# Fitting a minibinder to an Enterococcus phage connector protein

The binder covers a mostly helical surface of the phage gp6-like head-tail connector protein from Enterococcus, where nonpolar side chains lie among polar and charged ones. All structures and binding outcomes described here are computed, not measured.

Target sequence: MNDSLLTLFKQRMRIGYDTDDENLKAILESSVSAIEKLTGSDNLTDPAIRELVIERSRYVYNDSLEFFYDNFINDLGTASIANLKKAVTDDEANV

Starting binder, 81 residues: SSEEKILAFAVLNGAAEVIEKYVIKEKGIRDEEKIMKLLNILAERILERVKKEGVSIDDPVDSQDKISEIAEEVLKEVMGQ

The predicted pose of the binder on its target:
Amino acid sequence: MNDSLLTLFKQRMRIGYDTDDENLKAILESSVSAIEKLTGSDNLTDPAIRELVIERSRYVYNDSLEFFYDNFINDLGTASIANLKKAVTDDEANV
Amino acid sequence: SSEEKILAFAVLNGAAEVIEKYVIKEKGIRDEEKIMKLLNILAERILERVKKEGVSIDDPVDSQDKISEIAEEVLKEVMGQ
Repeated sequence: MNDSLLTLFKQRMRIGYDTDDENLKAILESSVSAIEKLTGSDNLTDPAIRELVIERSRYVYNDSLEFFYDNFINDLGTASIANLKKAVTDDEANV
Repeated sequence: SSEEKILAFAVLNGAAEVIEKYVIKEKGIRDEEKIMKLLNILAERILERVKKEGVSIDDPVDSQDKISEIAEEVLKEVMGQ
């Protein structure tokens, strides 16, 4: 798990304690996997991918995951297309 | 409907996935205009196949494996295998 991602997520959620960290890491790991399946990218240095991971994790944490897809379907589509276009122009192929 | 939008997205992503894997990476085709035209052709045909087979999509993550299988079959047909 990327510790900077956990720190960012906790800041977004305004969580100031460490006792739930294993649960939050599990949520974040699930979100990285889900976003990769939905966009083709797990590149957390890309702000668009990182934001989708954080937002999905927020919806999971709040027991609202079914609303995430409706609210972010356009962003997911944009990220998927951007990933495909990047693969077209990238001399060092992404995985 | 919301479900229709999610299905259309899952199909689009499935098409993008097989194009990246089999057209860009495997065959080395990197013409963006051709890639985007192929994406649209694949998405239309995959969607038709998904509807014809009655693939249910409640969660786009859970449905992705089936979408990918259909996308691979459709790509082979389009590429003249």

Every substitution is in the binder, and each mutant is compared with its parent, the best design up to that point.

## 1. p.Glu20Lys

Q: Binder Glu20, in helix 1, hydrogen-bonds to target Asn83 and touches Ala87. Does p.Glu20Lys improve complementarity with the target?

A: No, predicted binding is about the same, and the parent stays. The lysine lies against target Leu84 and Ala87 without the hydrogen bond. Nonpolar contact may offset the lost polar one.

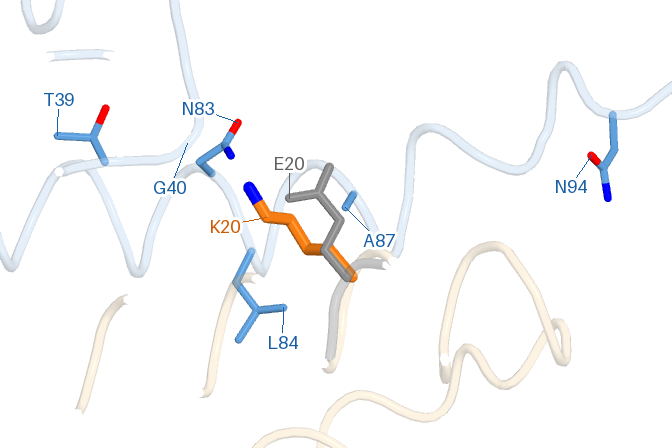
p.Glu20Lys near target Asn83, Leu84 and Ala87, with the old side chain gray, the new one orange and target residues blue. Here and below, any dashes link polar atoms that lie close in one sampled model; the discussion ignores those that don't recur across predictions.

## 2. p.Ile24Val

Q: Binder Ile24, in helix 1, rests against target Ala87 and Val88. How would you characterise the impact of p.Ile24Val on the bound state?

A: The bound state is predicted to be stabilised, and this mutant becomes the parent. Valine keeps only the target Val88 contact, while salt bridges form from binder Arg30 to target Asp91 and from binder Asp65 to target Lys37. A side chain one carbon smaller may let the surfaces settle together.

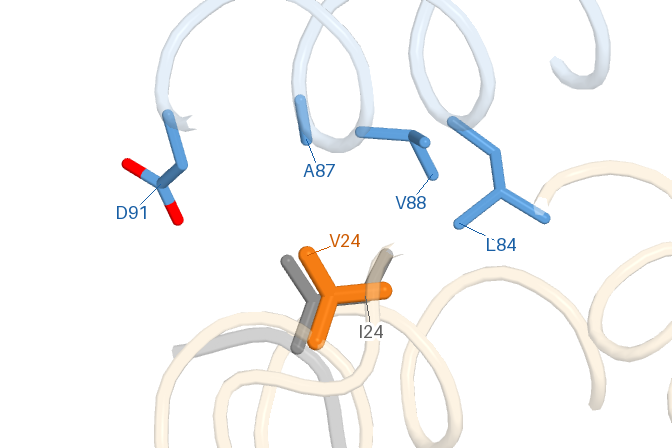
p.Ile24Val beside target Ala87, Val88 and Asp91.

## 3. p.Phe9Met

Q: Binder Phe9, in helix 1, contacts target Leu38, Ile73, Leu76 and Gly77. What is the expected binding outcome of p.Phe9Met?

A: Probably improved binding, so Met9 is carried forward. It touches only target Ile73 and Leu76, but binder Ile6, Leu12 and Asn13 gain contacts with target Asp70, Gly77 and Thr39, respectively. The salt bridge to target Asp91 disappears. A flexible chain may let helix 1 seat better than the rigid ring does.

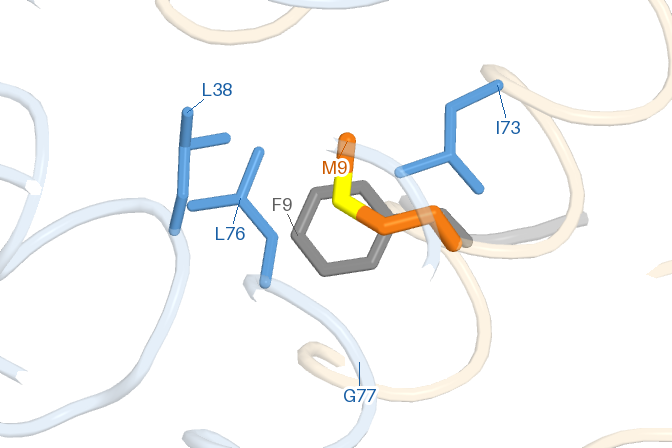
p.Phe9Met among target Leu38, Ile73, Leu76 and Gly77.

## 4. p.Met9Arg

Q: Binder Met9 sits against target Ile73 and Leu76. Does p.Met9Arg improve complementarity at the interface?

A: No, predicted binding is far worse, and Met9 stays. The mutant cannot be placed reliably on the target, so its contacts are unknown. Burying a charge against these hydrophobic residues would probably cost arginine its hydration with little in return.

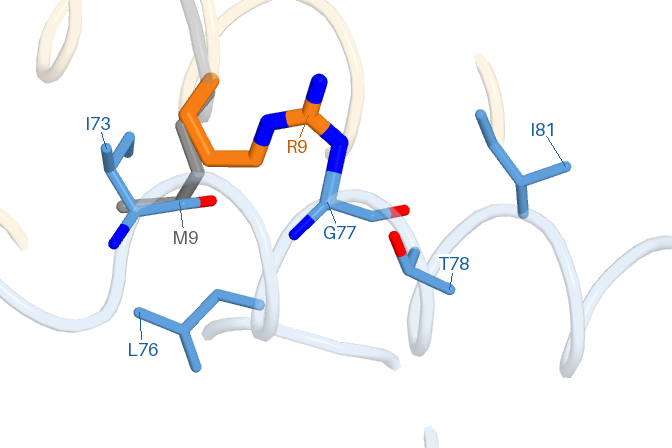
p.Met9Arg with target Ile73, Leu76, Gly77 and Ile81.

## 5. p.Gln64Met

Q: Binder Gln64, in helix 3, touches target Lys37. How does p.Gln64Met affect the bound state?

A: The modelled bound state is stabilised, and Met64 joins Val24 and Met9 in the parent. Methionine keeps the target Lys37 contact and also reaches Leu38, although binder Val61 leaves target Tyr69. A nonpolar chain probably suits the leucine and the lysine's hydrocarbon stem better than an amide does.

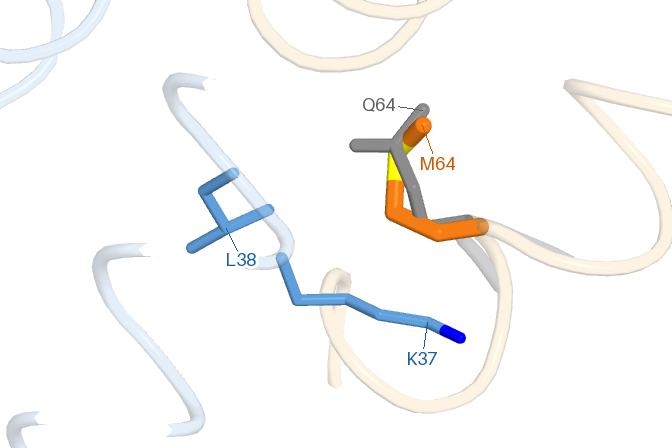
p.Gln64Met beside target Lys37 and Leu38.

## 6. p.Leu12Ala

Q: Binder Leu12, in helix 1, covers target Gly77 and Ile81. What is the expected binding outcome of p.Leu12Ala?

A: Probably diminished binding, so Leu12 remains. Alanine makes no lasting target contact, and binder Leu39 loses touch with target Leu84. Glycine has no side chain, so the target likely offers a hollow here that leucine fills and a methyl group cannot.

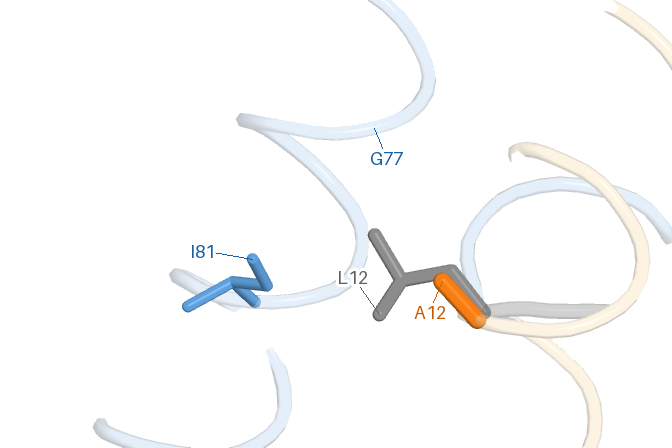
p.Leu12Ala opposite target Gly77 and Ile81.

## 7. p.Ser68Met

Q: Binder Ser68, in helix 3, has no consistent contact with the target. Does p.Ser68Met improve complementarity?

A: No, computed binding is essentially unchanged, and the parent stays. Methionine finds no partner either, though binder Glu17 now touches target Gly40. Extra hydrophobic surface probably offers little this far from the target.

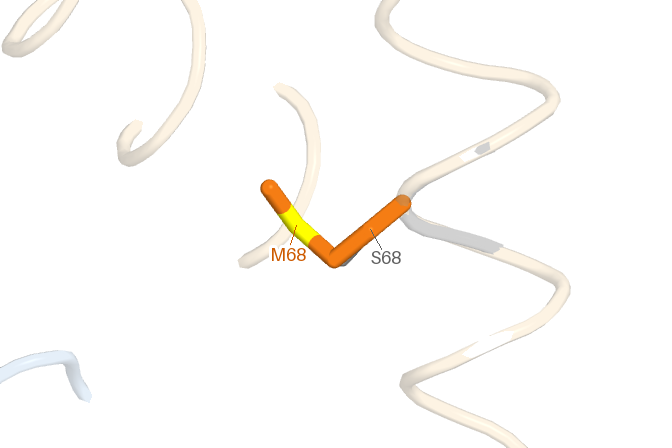
p.Ser68Met, with no target residue close enough to draw.

## 8. p.Glu20Lys

Q: In the current parent, binder Glu20 touches only target Ala87. How would you characterise the impact of p.Glu20Lys in this background?

A: The predicted bound state is about as stable as before, and Glu20 is retained. Lysine touches the same alanine, and binder Glu17 gains a hydrogen bond to target Asn83. The sign of the charge seems unimportant, perhaps because the charged tip stays in water.

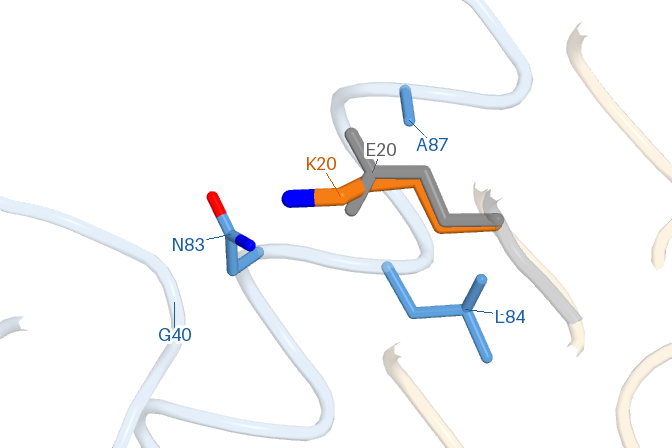
p.Glu20Lys near target Gly40, Asn83, Leu84 and Ala87.

## 9. p.Leu39Asp

Q: Binder Leu39, in helix 2, meets target Leu84. What is the expected binding outcome of p.Leu39Asp?

A: Greatly diminished binding is expected, and Leu39 stays. No trustworthy bound arrangement emerges. Target Leu84 is ringed by binder Ala16, Ile19, Ile35 and Leu39 in the parent, and a short, charged aspartate probably disrupts this nonpolar cluster, perhaps along with the binder's own fold.

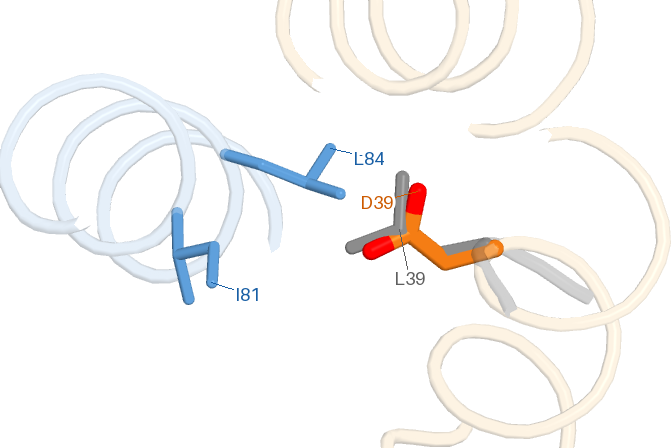
p.Leu39Asp laid onto the parent's pose, with target Ile81 and Leu84.

## 10. p.Asn13Arg

Q: Binder Asn13, in helix 1, hydrogen-bonds to target Ser80 and the backbone of Lys37 and Leu38, while touching Leu38, Thr39 and Ser80. Does p.Asn13Arg improve complementarity?

A: No, predicted binding is much the same, and Asn13 is kept. Arginine still touches target Leu38 and Thr39 and bonds to Ser80, but its backbone partner is now Thr39. Binder Leu12 loses contact with target Gly77. One hydrogen-bond network apparently replaces another of similar value.

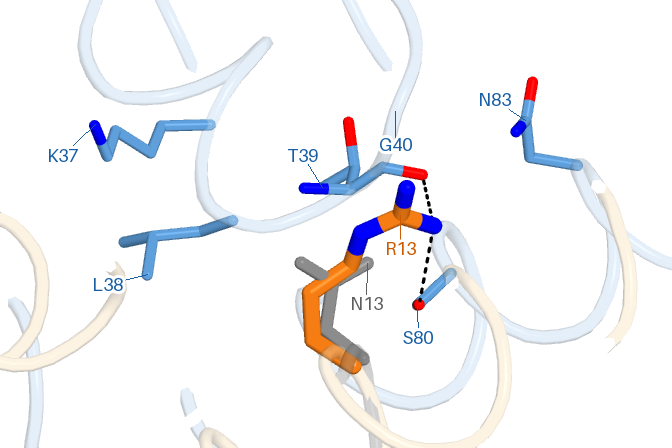
p.Asn13Arg among target Lys37, Leu38, Thr39 and Ser80.

## 11. p.Val24Trp

Q: Binder Val24 contacts target Val88. How would you characterise the impact of p.Val24Trp on the bound state?

A: The bound state is predicted to be strongly destabilised, so Val24 remains. The mutant's placement is too uncertain to assign contacts. Since valine also outperforms isoleucine, space here is probably limited, and the large indole may hold the proteins apart.

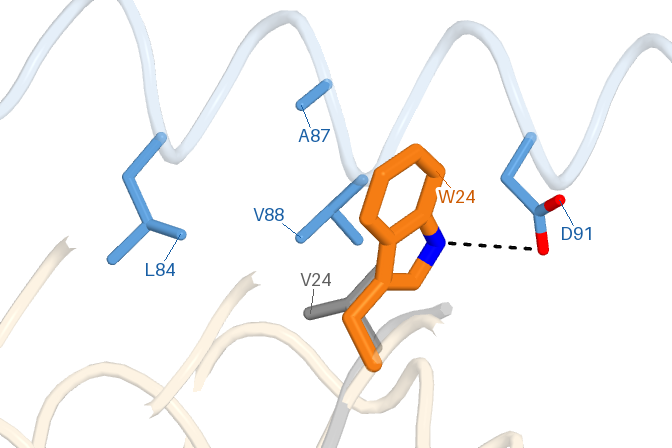
p.Val24Trp with target Leu84, Ala87, Val88 and Asp91.

## 12. p.Leu12Pro

Q: Binder Leu12 lies midway along helix 1, against target Gly77 and Ile81. What is the expected binding outcome of p.Leu12Pro?

A: Predicted binding falls sharply, and the parent stays. Proline has no stable target contact. Binder Ser2 also loses its hydrogen bond to target Asp70, and binder Ile6 leaves target Tyr69 and Asp70. Proline lacks the backbone NH that a helix needs, so it may distort the first part of helix 1 as well as vacating leucine's site.

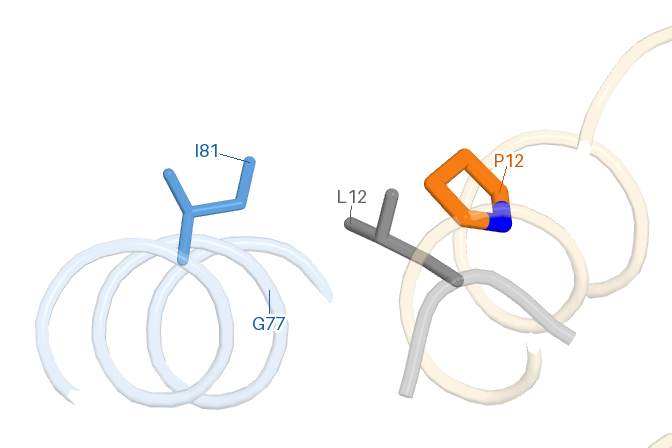
p.Leu12Pro opposite target Gly77 and Ile81.

## 13. p.Asp62Glu

Q: Binder Asp62, in helix 3, makes no sustained target contact. Does p.Asp62Glu improve complementarity?

A: No, modelled binding is about the same, and Asp62 stays. Glutamate does not engage the target either. Lengthening the side chain while keeping its charge probably leaves the interface undisturbed.

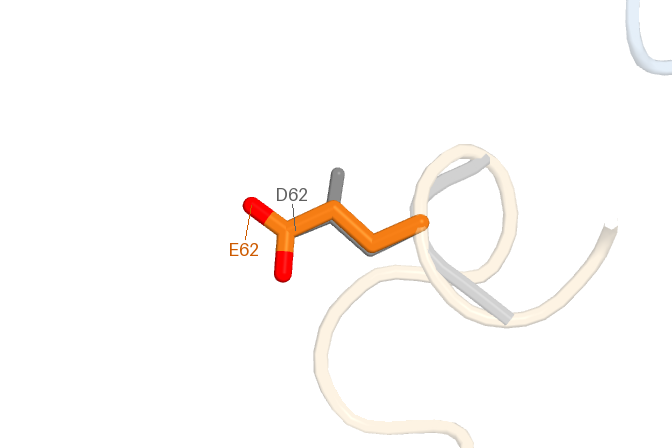
p.Asp62Glu, with no target residue near enough to show.

## 14. p.Ile6Met

Q: Binder Ile6, early in helix 1, touches target Tyr69, Asp70 and Ile73. What does p.Ile6Met do to the bound state?

A: Its computed stability is essentially unaltered, and Ile6 is retained. Methionine keeps target Tyr69 and Asp70 but gives up Ile73, which binder Lys5 now touches. Binder Asn13 also packs less closely with target Ser80. The rearranged contacts seem roughly to balance.

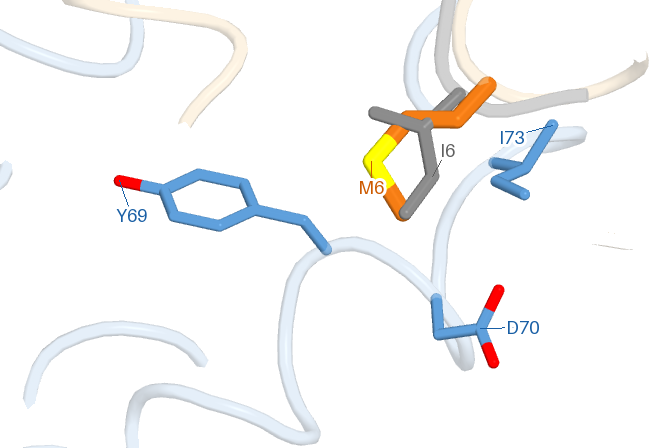
p.Ile6Met beside target Tyr69, Asp70 and Ile73.

## 15. p.Ile19Glu

Q: Binder Ile19, in helix 1, rests on target Leu84. What is the expected binding outcome of p.Ile19Glu?

A: Much weaker binding is predicted, and Ile19 stays. Glutamate only grazes target Leu84, and binder Asn13 loses its packing against target Ser80. As at binder position 39, the likely cost is a carboxylate inside a hydrophobic cluster.

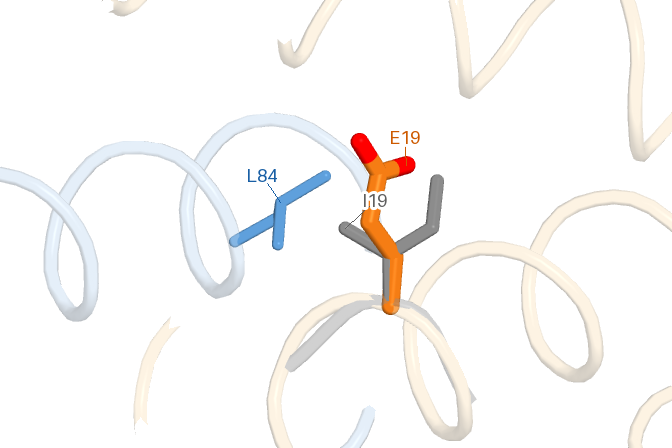
p.Ile19Glu next to target Leu84.

## 16. p.Glu20Ile

Q: Binder Glu20 lies against target Ala87. Does p.Glu20Ile improve complementarity at the interface?

A: No, predicted binding is about level with the parent, which is kept. Isoleucine reaches target Asn83, Leu84 and Ala87, while packing between binder Asn13 and target Ser80 is lost. Acidic, basic and nonpolar residues all fare alike here, suggesting a tolerant position at the rim.

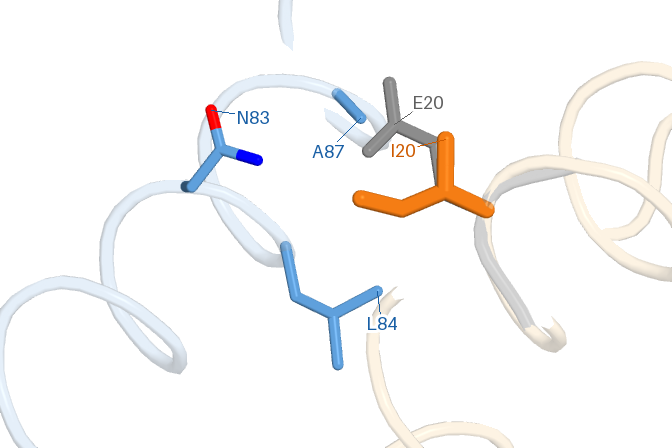
p.Glu20Ile near target Asn83, Leu84 and Ala87.

## 17. p.Arg30Phe

Q: Binder Arg30, in a loop, touches target Val88 and hydrogen-bonds to the backbone of Ala87, Val88 and Asp90. How would you characterise the impact of p.Arg30Phe on the bound state?

A: Its predicted stability is essentially unaltered, and Arg30 stays. Phenylalanine forfeits the hydrogen bonds but lies against target Val88, Asp91, Glu92 and Val95. Target Asp91 also gains a contact with binder Val24 and a salt bridge with binder Lys25. These gains may compensate for the lost bonds at the end of the target helix.

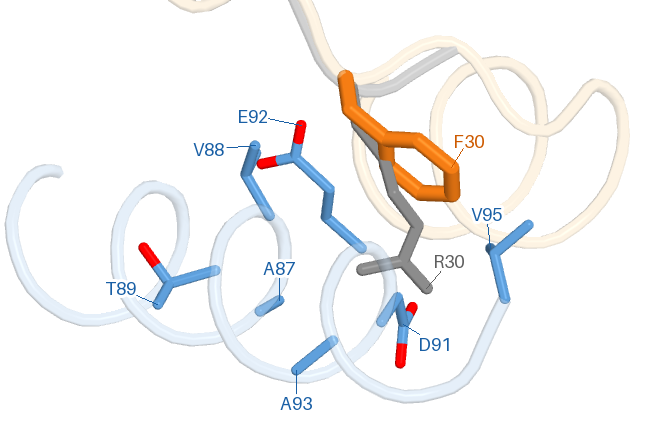
p.Arg30Phe among target Val88, Asp91, Glu92 and Val95.

## The best design

The best design is p.Phe9Met/p.Ile24Val/p.Gln64Met. It is predicted to bind far better than the starting binder, and its interface is modelled with confidence.

Final sequence: SSEEKILAMAVLNGAAEVIEKYVVKEKGIRDEEKIMKLLNILAERILERVKKEGVSIDDPVDSMDKISEIAEEVLKEVMGQ

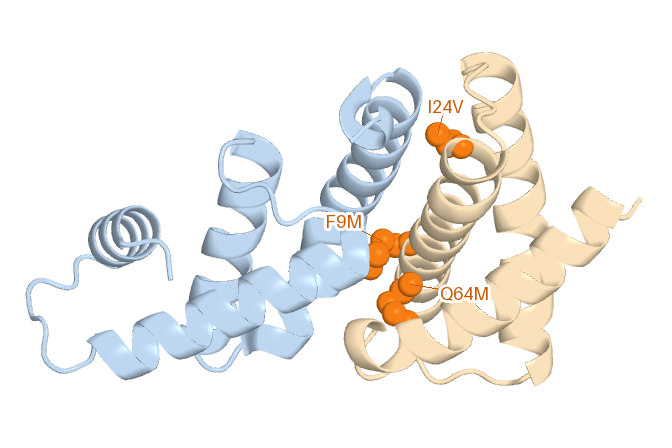
The whole final complex, with the target pale blue, the binder pale orange and the side chains that differ from the start as orange spheres.

## What this target wants from a binder

The predictions favour well-sized nonpolar side chains along the target's helices. Binder Met9 suits target Ile73 and Leu76, binder Leu12 covers target Gly77 and Ile81, and binder Ile19 and Leu39 flank target Leu84. A small valine at binder position 24 is preferred against target Val88, as is methionine at position 64 against target Lys37 and Leu38.

Polar contacts appear more negotiable. Binder position 13 accepts asparagine or arginine, both hydrogen-bond donors to target Ser80 and nearby backbone, and position 30 can trade hydrogen bonds for aromatic packing. The substitutions tried at binder positions 6, 20, 62 and 68 make little predicted difference.

The predictions argue against charge at binder positions 9, 19 and 39, a bulky ring at 24, and either a very small residue or proline at 12.